# Nanobody mutations at the surface of a Streptomyces transcriptional regulator

The nanobody covers a patch of helices and neighboring loops on a Streptomyces transcriptional regulator, where nonpolar side chains lie among charged ones. All structures and binding outcomes here come from computation, and none from experiment.

Target sequence: MSSASDAVGLRRARFARRLPATLAALAGPHHGAVSLPLHLAWSGLREFDLDHPRLRMSCYRIALAEGSHDDLVEYLNRDLILAMWPILRTLISRDIRDVWENAFGELKELDD

Starting nanobody: EVQLVESGGGLVQAGGSLRLSCVASGIGANLFAMAWYRQPPGNERDWVATIVGKQKRYADSVKGRFTVSRDNAKNTLYLQMNSLEPEDTATYYCWDILKSIWGQGTLVTVSS

Backbone model:
Amino acid sequence: MSSASDAVGLRRARFARRLPATLAALAGPHHGAVSLPLHLAWSGLREFDLDHPRLRMSCYRIALAEGSHDDLVEYLNRDLILAMWPILRTLISRDIRDVWENAFGELKELDD
Amino acid sequence: EVQLVESGGGLVQAGGSLRLSCVASGIGANLFAMAWYRQPPGNERDWVATIVGKQKRYADSVKGRFTVSRDNAKNTLYLQMNSLEPEDTATYYCWDILKSIWGQGTLVTVSS
Repeated sequence: MSSASDAVGLRRARFARRLPATLAALAGPHHGAVSLPLHLAWSGLREFDLDHPRLRMSCYRIALAEGSHDDLVEYLNRDLILAMWPILRTLISRDIRDVWENAFGELKELDD
Repeated sequence: EVQLVESGGGLVQAGGSLRLSCVASGIGANLFAMAWYRQPPGNERDWVATIVGKQKRYADSVKGRFTVSRDNAKNTLYLQMNSLEPEDTATYYCWDILKSIWGQGTLVTVSS
């Protein structure tokens, strides 16, 4: 058993524990301004205007990388994550991407 | 440079039907992730329906009465509205989720 394989398994288990039960449980706003809590905003940037695509993408990257289960439910929106996923999946780690795609088939059904 | 133009609004009696259209034009226009909103007189814009890839969602107030669809060949998003009630009176807007671009709106008036 390699240490690289152990590290991947641990990271994936950690991310899996944070998942919402369903994408429908993601109850965040569709648009407008969002203030992330201080534990997610340790770099100093807390305010995100979801009506600006770049800022919205940054907000989602932060929440996916660092958010607890409760953070994900409160700040992410089902329709937004589905809409952004084709791009967002290239901007997050493979471990996060794989955990979410394995859990939520909707994320793999976006392409025709 | 993407532009969204709604049409199909008008005056209709309660119980009637209307089909709204939203034509997307310009470089980069596509209908992958689109939404309909409505703004009743004197009120905020309320979410109505979302279509992302193959996934469709509706506000509880319109489920079973409204259907969102798209025709990619015509770059046109539709909202079929059946069993209209006076409470459906509003200006209806289409919204490009990823680009965060709004159309100009089309007025629907439902008389009793």

Numbering is sequential along each chain and follows no antibody scheme. Each design is made from, and compared with, the best one so far, called the parent.

## 1. R57I+S100N

R57I+S100N is predicted to bind better, and it becomes the parent. In the binder's CDR2, Arg57 forms a salt bridge with target Asp79 but lies near the like-charged Arg78. Ile57 instead rests against target Arg78, Leu82 and Glu106, plausibly trading repulsion for nonpolar contact. In CDR3, Asn100 hydrogen-bonds to target Asp51, whose backbone is the partner of Ser100. The pose shifts, and binder Tyr37 moves its hydrogen bond from target His30 to Asp79. This design alone cannot divide the credit.

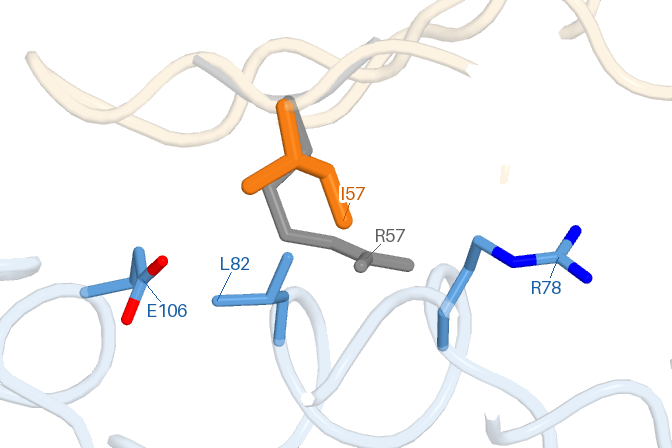
R57I near target Arg78, Leu82 and Glu106, with the old binder overlaid on the new pose, the old side chain gray, the new one orange and target residues blue. Here and below, any dashes link polar atoms that lie close in one sampled model; only those that persist from model to model count as bonds in the text.

## 2. I97K+N100H

I97K+N100H, both in CDR3, is predicted to be severely damaging. The parent's Ile97 sits against target Asp79, Leu80 and Ala83, while its Asn100 bonds to target Asp51. The variant cannot be placed reliably, so its contacts are unknown. Partly burying a lysine charge could be costly, though the histidine may also contribute.

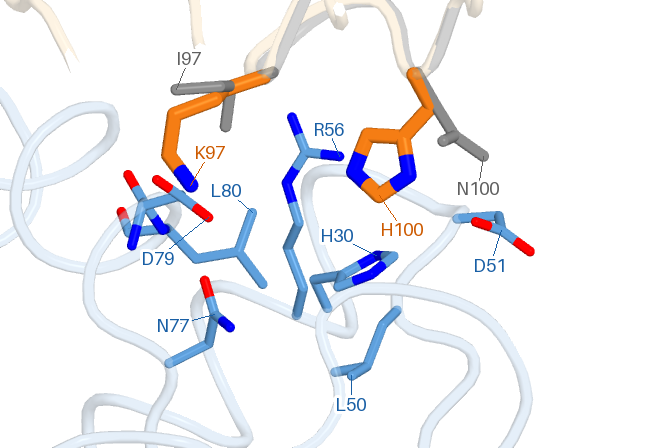
I97K+N100H overlaid on the parent's pose, near target Asp51, Asp79 and Leu80.

## 3. W95K+I97M

The CDR3 pair W95K+I97M is far inferior by the score. Binder Trp95 covers target His30 and Asp79, next to the helical patch under binder Ile97. No dependable pose emerges for the variant. Two flexible chains may be poor substitutes for a rigid ring and a branched side chain.

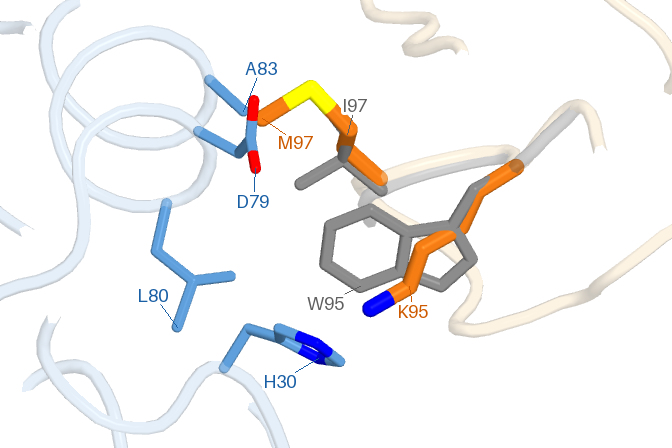
W95K+I97M overlaid on the parent's pose, with target His30, Asp79, Leu80 and Ala83.

## 4. G53Y+Y58F

With G53Y+Y58F in CDR2, the nanobody is predicted to bind worse. Binder Gly53 only grazes target Leu110 and Asp112, whereas Tyr53 lies against both and Asp111. Binder Phe32, however, loses target Leu110, so the new ring may displace a useful contact. Neither residue at binder position 58 touches the target consistently.

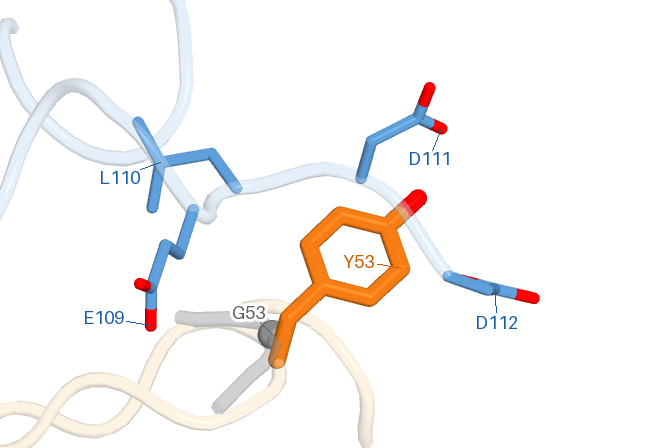
G53Y beside target Glu109, Leu110, Asp111 and Asp112.

## 5. F32I+L98K

F32I+L98K is predicted to destabilize the complex greatly. In the parent, CDR1 Phe32 meets target Leu110 and Asp112, and CDR3 Leu98 touches target Ala83 while its backbone bonds to target Arg56. The variant's placement is uncertain. Losing the aromatic ring, putting a charge beside a nonpolar spot, or both could be responsible.

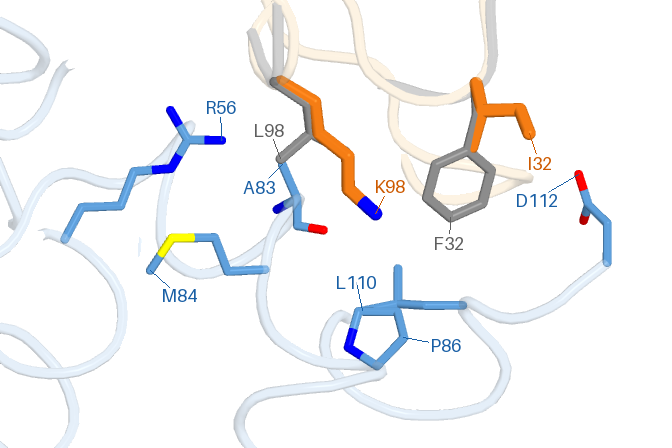
F32I+L98K overlaid on the parent's pose, near target Arg56, Ala83, Leu110 and Asp112.

## 6. W95T

On its own, W95T is predicted to be strongly deleterious. The binder's tryptophan spans target His30 and Asp79, but the short threonine makes no lasting contact. Binder Tyr37 also stops packing against target Asp79, and binder Asn100 loses its bond to target Asp51 while gaining contact with His31. The large ring appears both to fill space and to support its neighbors.

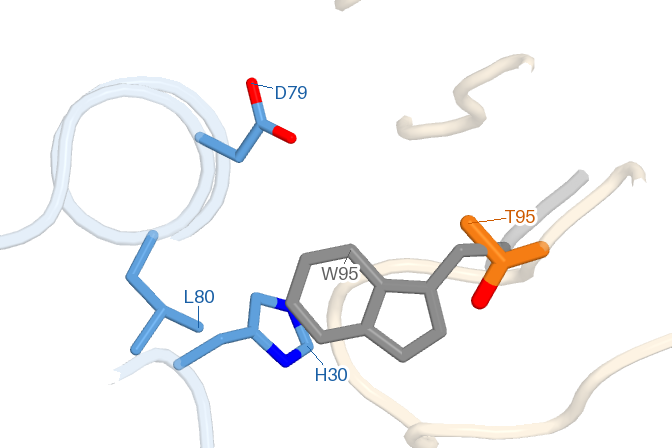
W95T with target His30, Asp79 and Leu80.

## 7. F32W

F32W in CDR1 is predicted to be advantageous and is carried forward. Where phenylalanine contacts target Leu110 and Asp112, tryptophan lies across target Ala83, Pro86 and Leu110 and hydrogen-bonds to the Leu110 backbone. The indole offers a broader nonpolar face and an NH donor, which probably explains the gain.

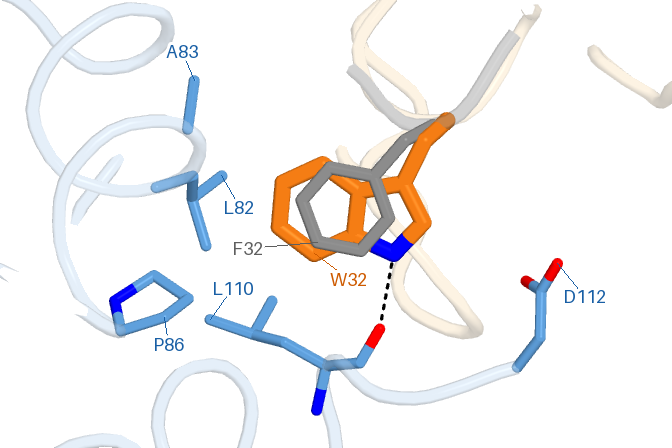
F32W among target Ala83, Pro86, Leu110 and Asp112.

## 8. G53M+L98F

The design carrying G53M+L98F is predicted to bind much worse. Binder Gly53 skims the target loop at Leu110, and binder Leu98 rests on target Ala83. Both mutations add bulk and may crowd the interface, but there is no trustworthy pose to confirm this.

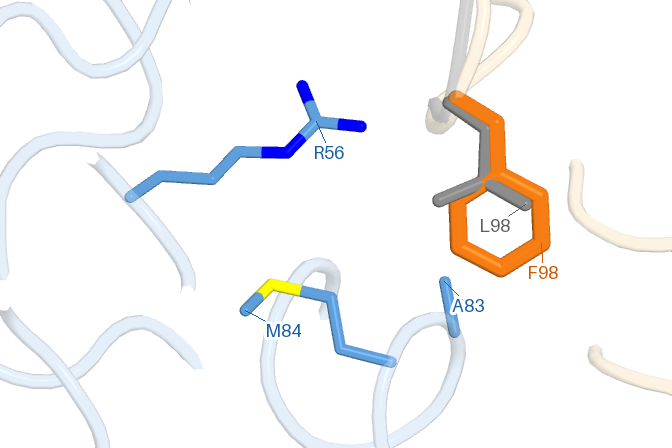
L98F overlaid on the parent's pose, with target Arg56, Ala83 and Met84.

## 9. I57T

I57T in CDR2 is predicted to be highly damaging. Threonine keeps contact with target Arg78 and adds a hydrogen bond to it, but gives up isoleucine's contacts with target Leu82 and Glu106. Binder Trp47, Val52 and Trp95 lose their packing against target Ala24, Ala83 and Asp79, respectively. Nonpolar reach seems to matter more here than an extra polar bond.

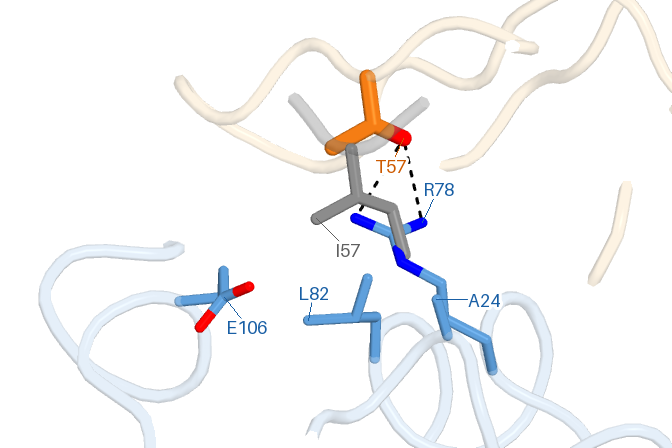
I57T with target Ala24, Arg78, Leu82 and Glu106.

## 10. I57R

Restoring the starting residue with I57R is inferior by the score. Arginine regains the salt bridge to target Asp79, but again approaches the positive Arg78 and leaves Leu82 and Glu106. Binder Tyr37 switches its hydrogen bond back to target His30. This reversal isolates the predicted advantage of isoleucine and suggests that position 57 helps set the pose.

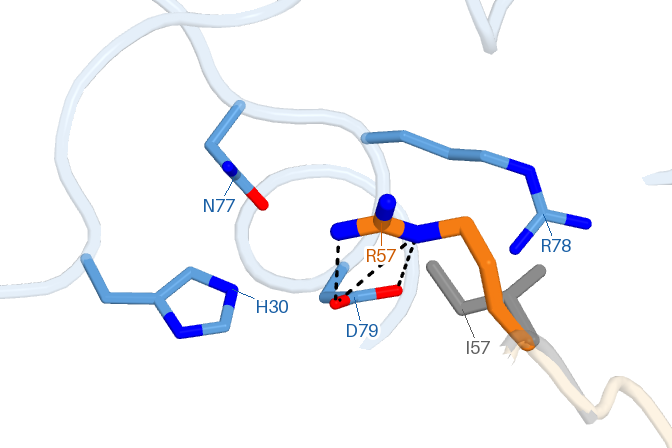
I57R near target His30, Arg78 and Asp79, with the old binder overlaid on the new pose.

## 11. G53S+L98A

G53S+L98A is predicted to destabilize the complex severely. Alanine removes most of the CDR3 side chain that meets target Ala83, while serine adds a polar group in CDR2 near target Leu110 and Asp112. The model finds no convincing arrangement. Lost nonpolar contact is a plausible cause, but the two effects cannot be separated.

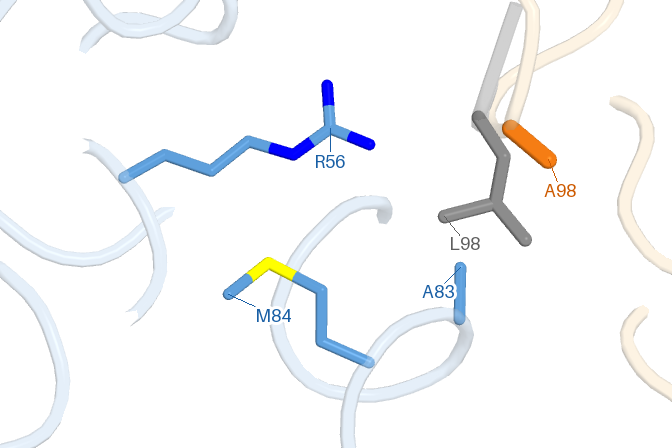
L98A overlaid on the parent's pose, with target Arg56, Ala83 and Met84.

## 12. A35N+W95Q

By the score, A35N+W95Q is far inferior to the parent. In CDR1, Asn35 forms a hydrogen bond with target Asp79, which alanine hardly reaches, but binder Thr50 leaves that aspartate and bonds to target Arg78. Binder Gln95 merely brushes target His30 and lacks tryptophan's contact with Asp79. Given design 6, losing the ring probably accounts for much of the cost.

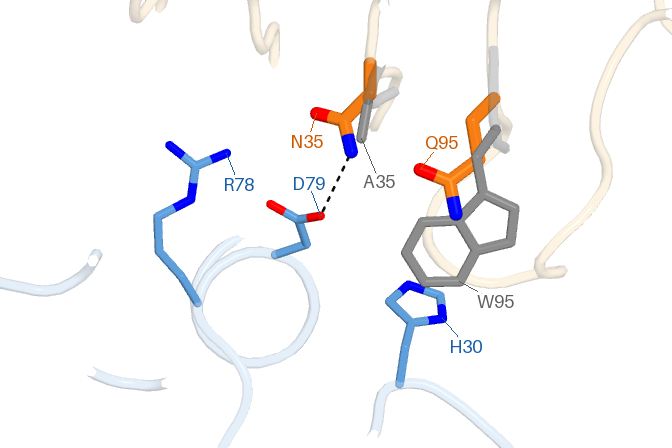
A35N+W95Q with target His30, Arg78 and Asp79.

## 13. Y58S

Y58S is predicted to be neutral, and the parent stays unchanged. Neither tyrosine nor serine at this CDR2 position holds a persistent contact with the target, which is consistent with the ring being dispensable.

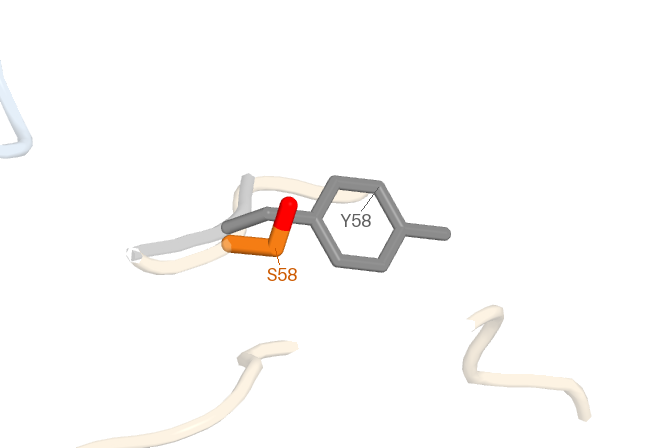
Y58S, with no target residue close enough to be drawn.

## 14. A33S+I97A

Together, A33S+I97A are predicted to be highly deleterious. The parent's Ala33 in CDR1 and Ile97 in CDR3 both touch target Ala83, and the isoleucine also covers target Asp79 and Leu80. The variant has no well-defined pose. Adding a hydroxyl at one site and removing carbon at the other may spoil a close nonpolar fit.

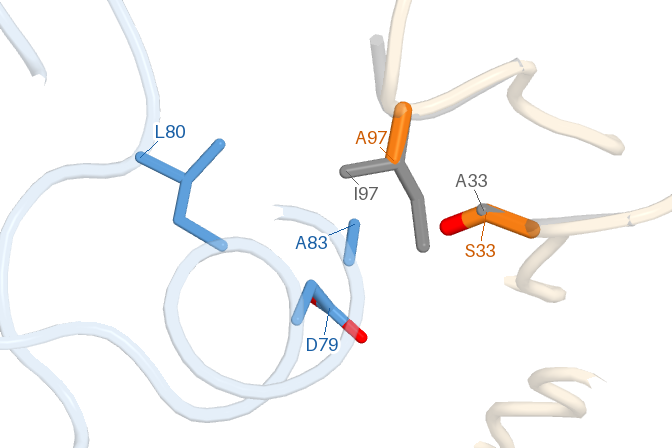
A33S+I97A overlaid on the parent's pose, with target Asp79, Leu80 and Ala83.

## 15. Q55R+I97L

Q55R+I97L is predicted to bind far worse. In CDR2, Gln55 contacts target Glu106 and Leu110 and bonds to the backbone of target Glu109. Arginine might seem suited to these acidic neighbors, and leucine stays nonpolar where binder Ile97 meets the target helix. With no reliable placement for the variant, the contacts do not explain the loss.

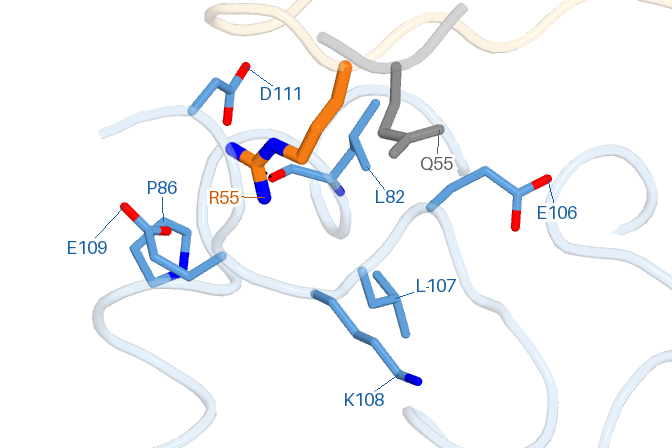
Q55R near target Leu82, Glu106, Lys108 and Glu109.

## 16. Q55A+K99R

Q55A+K99R is predicted to be beneficial, and both mutations are kept. Binder Ala55 retains glutamine's contact with target Glu106 but not Leu110. The backbones of binder Lys54 and Ala55 now both hydrogen-bond to the backbone of target Glu109, perhaps because the smaller side chain lets the loops approach. CDR3 position 99 has no stable target contact before or after. The contacts point toward Q55A, but neither mutation is tested alone.

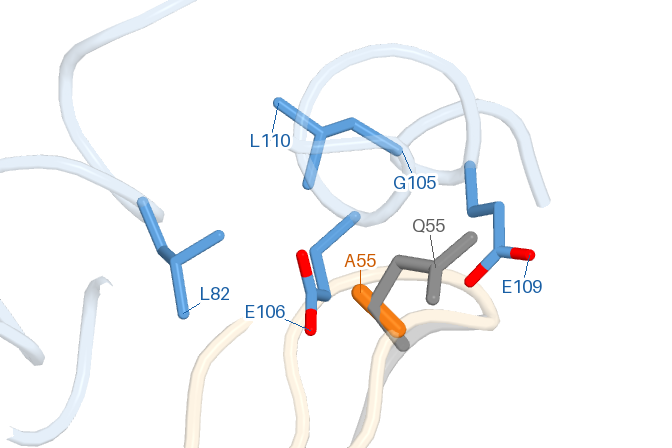
Q55A with target Leu82, Glu106, Glu109 and Leu110.

## The final design

Design 16 is the best overall. It carries F32W+Q55A+R57I+K99R+S100N, has a confidently modelled interface and is predicted to bind far better than the starting nanobody.

Final sequence: EVQLVESGGGLVQAGGSLRLSCVASGIGANLWAMAWYRQPPGNERDWVATIVGKAKIYADSVKGRFTVSRDNAKNTLYLQMNSLEPEDTATYYCWDILRNIWGQGTLVTVSS

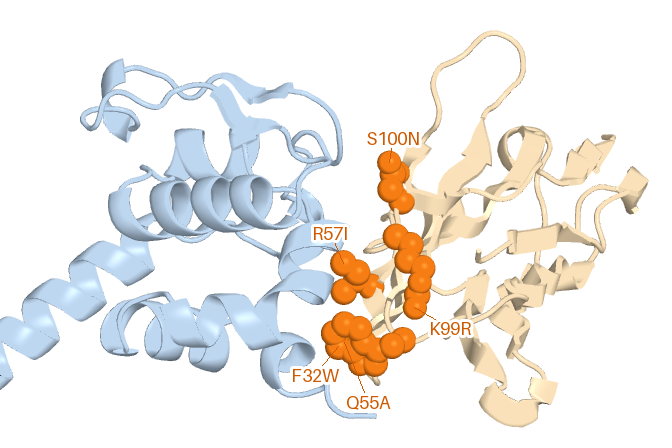
The whole final complex, with the target pale blue, the binder pale orange and side chains that differ from the start as orange spheres.

## What this target wants from a binder

The predictions favor nonpolar cover over the target helix from Arg78 to Pro86, with a tryptophan on either side. Binder Trp32 links target Ala83 and Pro86 to Leu110, and binder Trp95 spans target His30 and Asp79. At binder position 57, isoleucine reaches target Leu82 and is preferred to threonine or arginine. Binder Ala33, Val52, Ile97 and Leu98 surround target Ala83. Every design that alters position 97 or 98 fares much worse by the score, although each carries a second mutation.

The favored polar contacts are hydrogen bonds from binder Tyr37 and Thr50 to target Asp79, and backbone pairing of binder positions 54 and 55 with target Glu109. Small residues appear to suit this part of CDR2, with glycine at 53 and alanine at 55, while position 58 tolerates losing its ring.

The predictions argue against polar replacements for binder Trp95 and against giving up nonpolar packing for a single hydrogen bond or salt bridge, particularly where that brings a positive charge near target Arg78.